Mutating a nanobody against a ribbon-helix-helix protein

A lone tryptophan sits among the acidic residues of one helix in the target, a ribbon-helix-helix domain-containing protein from Alphaproteobacteria. The binder was a 121-residue nanobody with three binding loops, CDR1 to CDR3. All structures and binding outcomes here were computed, not measured.

Target sequence: MEKRSITISKHKTSVSLEPEYWDIIDNISIEKGLSISGVIELIDKEKNGNNLASEIRVYALNYLIKLSKKSLV

Starting nanobody: QWQLVESGGGLVQAGGSLRLSCTASGRISSIGAMGWYRQTAGNEREWVAFINRYGRTYYADSVKGRFTISRDNAKNTVYLQMNSLKPEDTAVYYCARLAEDPDSGDYLLYWGQGTPVTVSS

Folding the sequences together gives this model.
């Protein structure tokens, strides 16, 4: 597990994810031109009532699915 | 305290090649994902390519097969090899680097100054 300090709506929190998930979040950060906290805040605003770590993992999974389709096509 | 310095841009004829370099100077607390963006006049910056901390590479559809991103961790440098250049590749190219800011602990996206590339027909 890798822990990072994240700021959401000016509120500090820490998020622990497997390093593989952080790699995907790093990719999204580069692709969107946002800081890590910026990506997490974007994900948090789109949440469906799940906890933050679950929201991040689901978002990362969907991103991977999108990348896999690009590689296959 | 530190900066990204791009080089290798310039004028080239269509079908030609350029190699861009981006070197980080100063202190960086960790090595993360690195990438390239480009911006044409009057438009937003568009993502071109990135390489993650494990060396996996990703490309925008418009450059796939023509551009290659690579890194040299010993030199703190990322490269963009641009082949089969087209006039529509004309832009200012910016390198970007995701790195942990030792003061805040957040992972911030740092930008270079930009290097202009012009591809003539």

Numbering runs sequentially along each chain, not by an antibody scheme. Every mutation was made in the nanobody, and each variant was compared with its parent, the best design up to that point.

The variant bearing Gly35Lys in CDR1 and Tyr58Asp in CDR2 was predicted to underperform the parent. Charged side chains replaced a tiny residue and an aromatic one. Neither this variant nor the starting design could be placed reliably on the target, so no contacts explained the result.

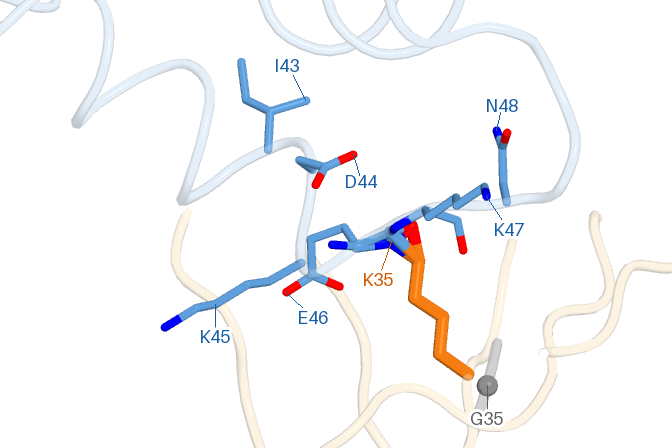
Gly35Lys near target Asp44 and Glu46, with the parent laid onto the variant's pose, the old residue gray, the new one orange and the target blue. Each close-up shows one of several predicted models, with close polar atoms joined by dashes; the text counts only contacts that most of the models share.

With Tyr107Asp and Leu109Glu, the nanobody was expected to bind less tightly. Both CDR3 mutations traded hydrophobic surface for negative charge, which is costly to bury, but the binding geometry remained uncertain.

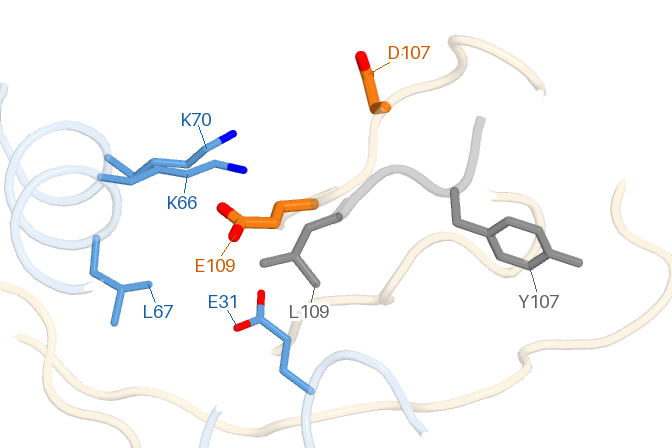
Tyr107Asp and Leu109Glu near target Glu31, Lys66, Leu67 and Lys70, with the parent laid onto the variant's pose.

Carrying Tyr107Asp alone, the nanobody formed a weaker predicted interaction than the parent. There were still no dependable contacts to read, but this mutation was unfavorable even without Leu109Glu.

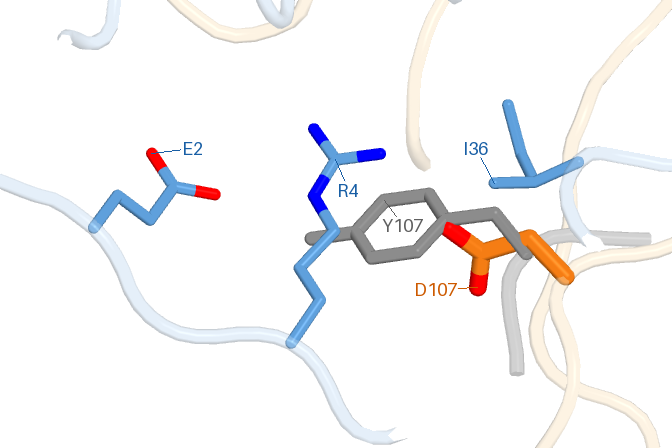
Tyr107Asp with target Glu2, Arg4 and Ile36.

The variant bearing Leu109His fell behind the parent in the predictions. This CDR3 position may prefer a nonpolar side chain to a polar ring, though no settled pose supported that inference.

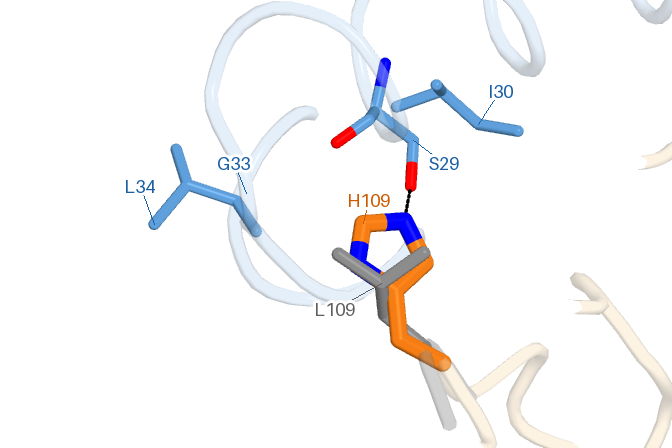
Leu109His with target Ser29, Ile30, Gly33 and Leu34.

With Leu98His, binding was expected to be less tight. This was the same exchange near the start of CDR3, and again the model was too uncertain to supply a reason.

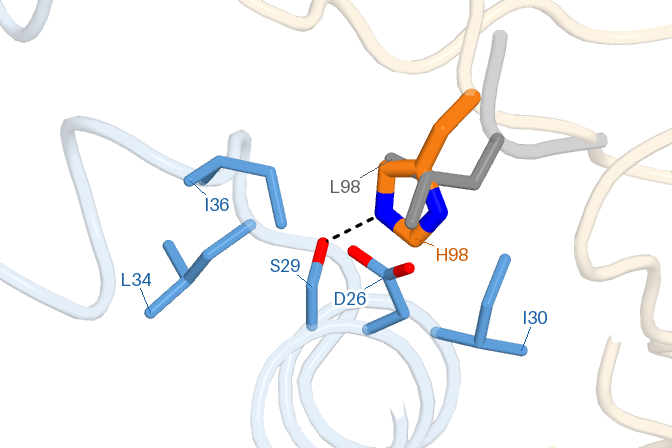
Leu98His with target Asp26, Ile30 and Ile36.

Carrying Ala33Ile in CDR1 and Asp106Asn in CDR3, the nanobody made a weaker computed interaction than the parent. One mutation added bulk and the other removed a charge, and their effects could not be separated.

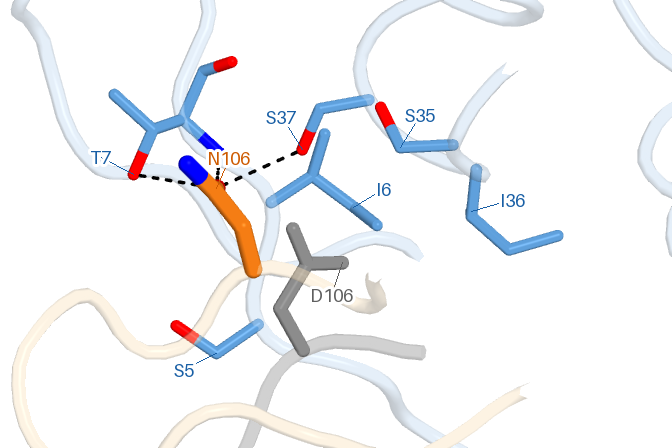
Asp106Asn with target Ser5, Thr7 and Ser37.

The variant bearing Phe50Tyr in CDR2 and Leu98Pro in CDR3 was predicted to do worse than the parent. Tyrosine adds a hydroxyl, while proline constrains the backbone. With no trustworthy pose the cause stayed open, and the starting design remained the parent.

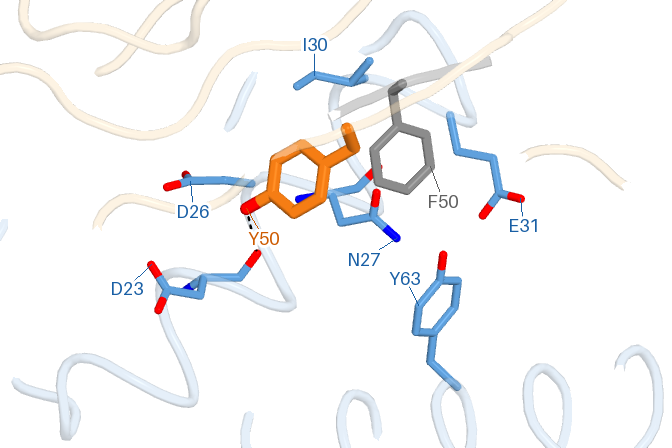
Phe50Tyr with target Asp26, Asn27 and Ile30.

With Thr57Leu in CDR2 and Asp106Glu in CDR3, the nanobody was expected to bind more tightly. The model now settled into a credible pose. Binder Glu106 lay against Ser5 and Ile6 of the target's strand and hydrogen-bonded to target Thr7 and Ser37, whereas binder Leu57 made no consistent contact. Glutamate's extra methylene plausibly brought those hydroxyls within reach, although neither mutation was tested alone. Both were carried forward.

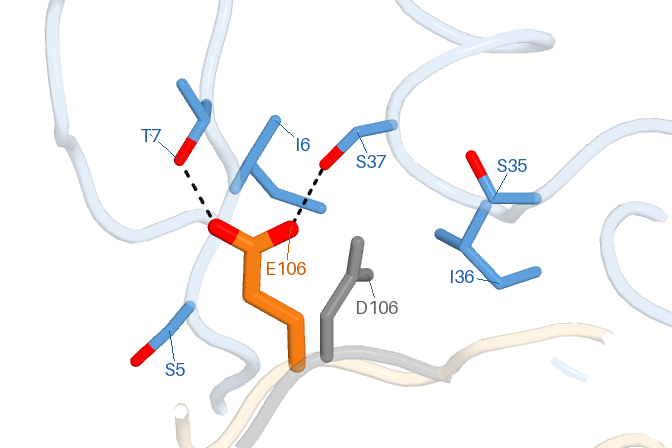
Asp106Glu with target Ser5, Ile6, Thr7 and Ser37.

Carrying Ser104Thr and Tyr107Lys in CDR3, the nanobody formed a far weaker predicted interaction than its new parent. Binder Ser104 had only grazed target Lys12, but Tyr107 had rested against target Arg4 and Ile36, sharing a backbone hydrogen bond with the latter. The variant had no clear pose, perhaps because it lost the ring's packing and brought a positive charge toward the arginine.

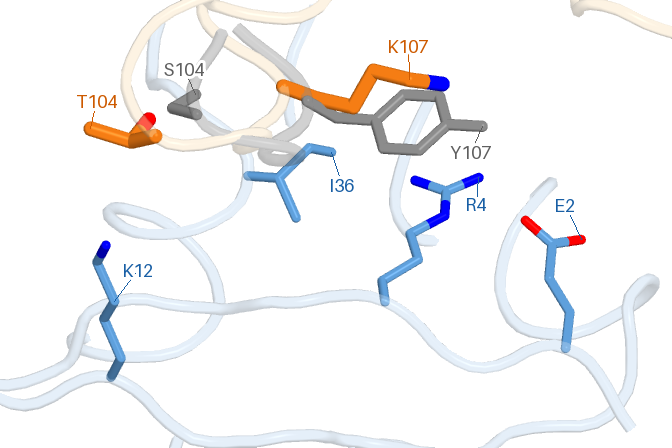
Ser104Thr and Tyr107Lys with target Glu2, Arg4, Lys12 and Ile36.

The variant bearing Leu98Asp fell far short of the parent in the predictions. Binder Leu98 had nestled against target Asp26 and Ile36, and without it the complex became poorly defined. Aspartate probably offered too little hydrophobic surface to the isoleucine while setting one acid beside another.

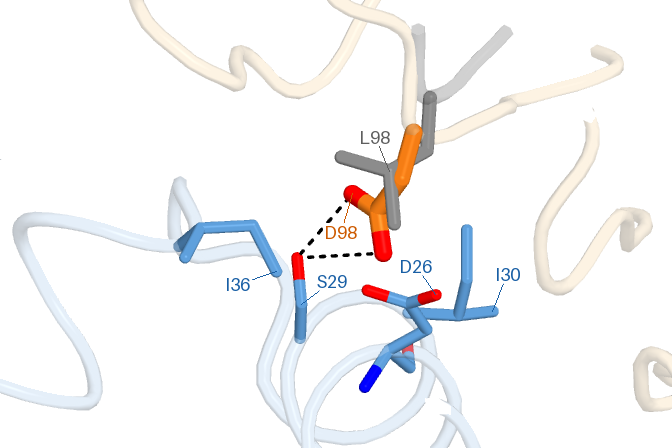
Leu98Asp with target Asp26, Ser29, Ile30 and Ile36.

With Gly105Asn and Leu108Phe in CDR3, the nanobody was expected to bind less tightly. Binder Gly105 had merely brushed target Ser5, as Leu108 had target Ser35, yet the variant could not be positioned reliably. Such light contacts did not explain the loss; the loop may have needed glycine's flexibility.

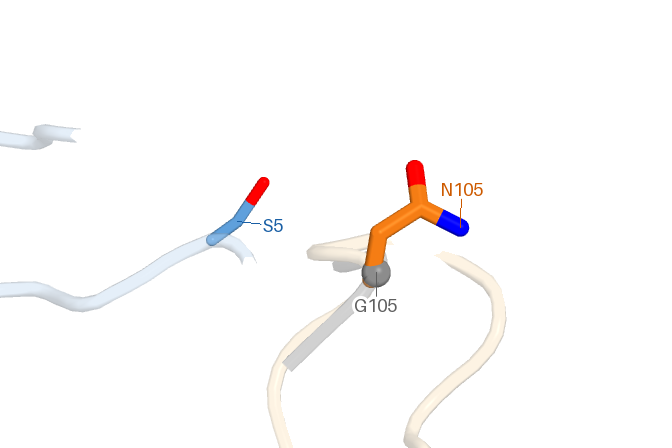
Gly105Asn with target Ser5.

Carrying Gly32Arg in CDR1, the nanobody formed a stronger modelled interaction than the parent. Glycine had made no lasting contact, whereas arginine formed salt bridges with Asp23 and Asp26 on the target's helix and leaned against Asp26. Elsewhere, binder Ala33 gained packing with target Ile30, and binder Leu109 a backbone hydrogen bond to target Ser35.

There were trade-offs. The new arginine sat near the positive charge of target Arg4. Binder Arg53 escaped that same repulsion but lost its salt bridge to target Glu2, and binder Tyr58 lost contact with target Asn27. Pairing a long, basic side chain with acids one helical turn apart apparently outweighed these costs, and the variant became the parent.

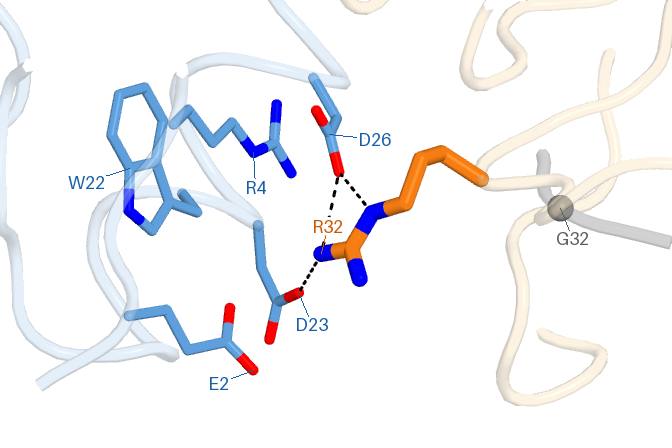
Gly32Arg with target Arg4, Trp22, Asp23 and Asp26.

The variant bearing Phe50Val and Leu98Tyr was predicted to underperform the parent by a wide margin. Binder Phe50 had covered target Asn27 and Ile30, with Leu98 against target Asp26 and Ile36. Shrinking one side chain and enlarging the other may have left a gap and a clash, but no dependable pose remained to check.

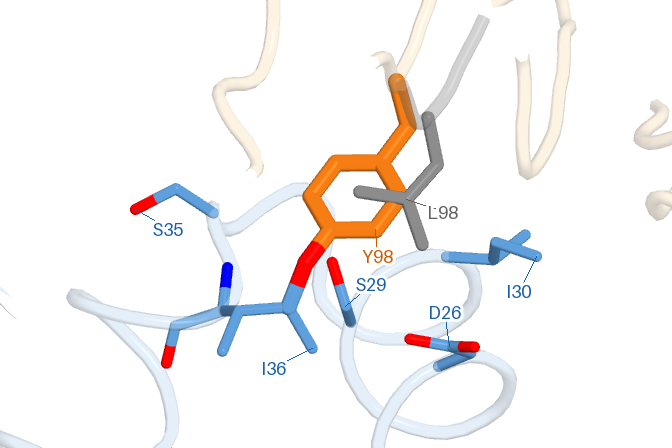
Leu98Tyr with target Asp26, Ile30 and Ile36.

With Arg56Asn in CDR2, the nanobody was expected to bind about as tightly as the parent. Neither side chain engaged the target consistently, which suggested that this positive charge contributed little. The mutation was not kept.

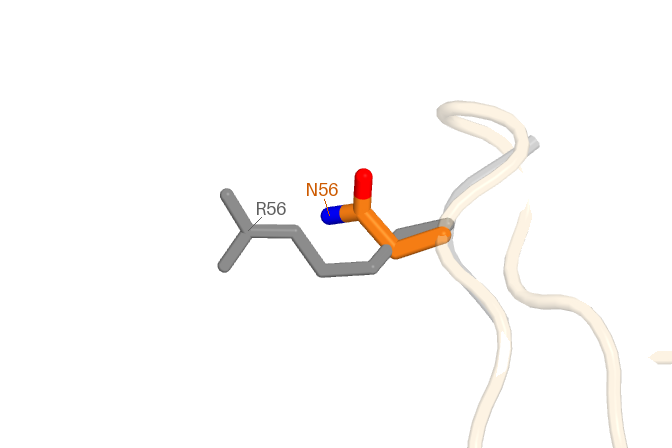
Arg56Asn, with no target residue close enough to be drawn.

Carrying Leu98Phe and Tyr107Lys, the nanobody made a far weaker computed interaction than the parent. Both original CDR3 residues had pressed against target Ile36, and the variant lacked a well-defined pose. Because Tyr107Lys had appeared in an earlier large loss, this result said little about phenylalanine itself.

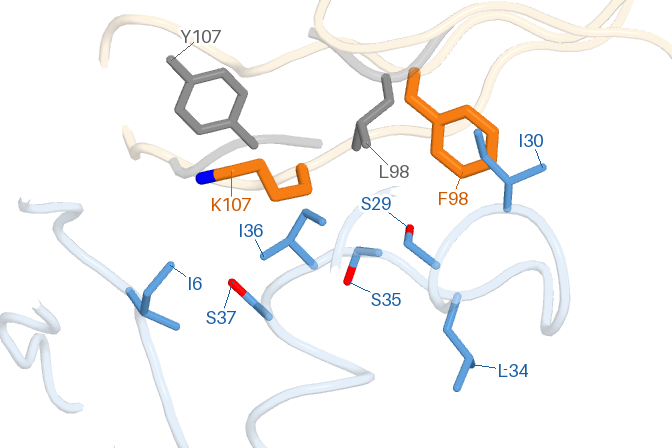
Leu98Phe and Tyr107Lys with target Ile6, Ile30 and Ile36.

The variant bearing Ser30Asp in CDR1 and Tyr54His in CDR2 was predicted to outperform the parent. Binder position 30 had no persistent contact before or after. Binder His54 kept the hydrogen bond that tyrosine had made to target Asp23, while giving up the packing against it. A smaller, polar donor may suit that acid, but the contacts did not account for the gain. Both mutations were carried forward.

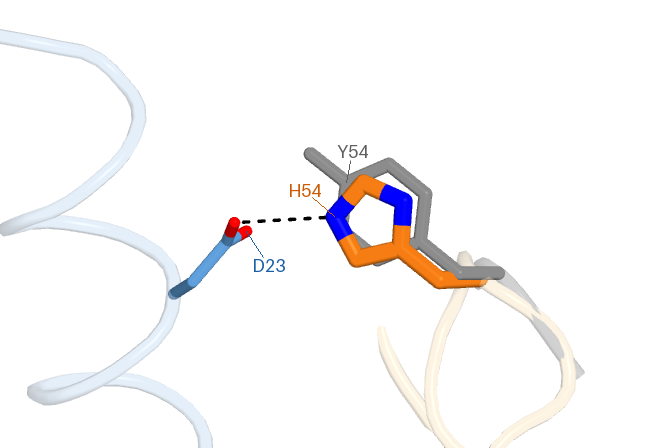
Tyr54His with target Asp23.

With Phe50Leu and Leu98Glu, the nanobody was expected to bind far less tightly. Binder Leu50 still met target Asn27 and Ile30, and binder Glu98 still met target Asp26 and Ile36, but now with like charges close together. Binder Tyr107 lost its backbone hydrogen bond to target Ile36, and Glu106 its packing with target Ser5.

In the binder's framework, Tyr37 exchanged packing against target Gly33 for hydrogen bonds to the backbone of target Glu31 and Gly33, while binder Ala33 gained contact with target Asp26. These additions did not compensate. Repulsion at position 98 plausibly unsettled CDR3, consistent with Leu98Asp, though Phe50Leu may have contributed.

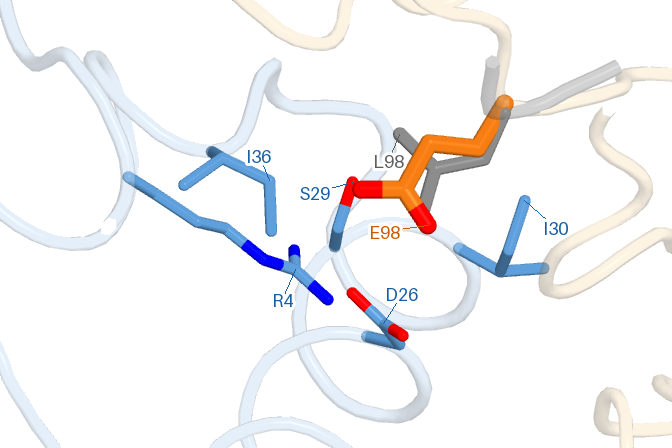
Leu98Glu with target Arg4, Asp26, Ile30 and Ile36.

The best design overall carried Ser30Asp, Gly32Arg, Tyr54His, Thr57Leu and Asp106Glu. It was predicted to bind far better than the starting nanobody, with moderate confidence in the modelled interface.

Final nanobody: QWQLVESGGGLVQAGGSLRLSCTASGRISDIRAMGWYRQTAGNEREWVAFINRHGRLYYADSVKGRFTISRDNAKNTVYLQMNSLKPEDTAVYYCARLAEDPDSGEYLLYWGQGTPVTVSS

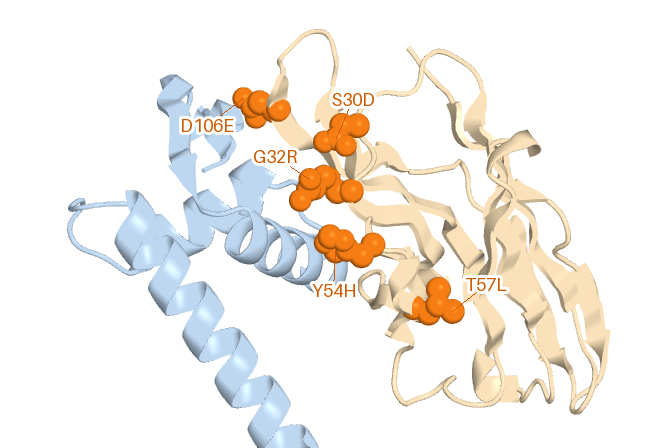
The final complex, with the target pale blue, the nanobody pale orange and the mutated side chains as orange spheres.

Against the target's acidic Asp23 and Asp26, the predictions favored basic side chains and hydrogen-bond donors: binder Arg32 reaching both, with Arg53 and His54 meeting Asp23. Further along that helix, the best model used nonpolar and aromatic packing, with binder Ala33, Tyr37 and Phe50 around target Ile30, and binder Trp47 against target Glu31, although none of these was mutated alone.

In CDR3, the predictions favored leucine at 98 and tyrosine at 107 against target Ile36, leucine at 109 beside target Gly33 and Leu34, and glutamate at 106 reaching target Thr7 and Ser37. Backbone hydrogen bonds from binder 107 and 109 also held this loop to the target. The predictions argued against polar or charged replacements for binder Leu98, Tyr107 and Leu109, especially an acid at 98 facing target Asp26. Every variant that replaced one of those three residues was predicted to bind worse.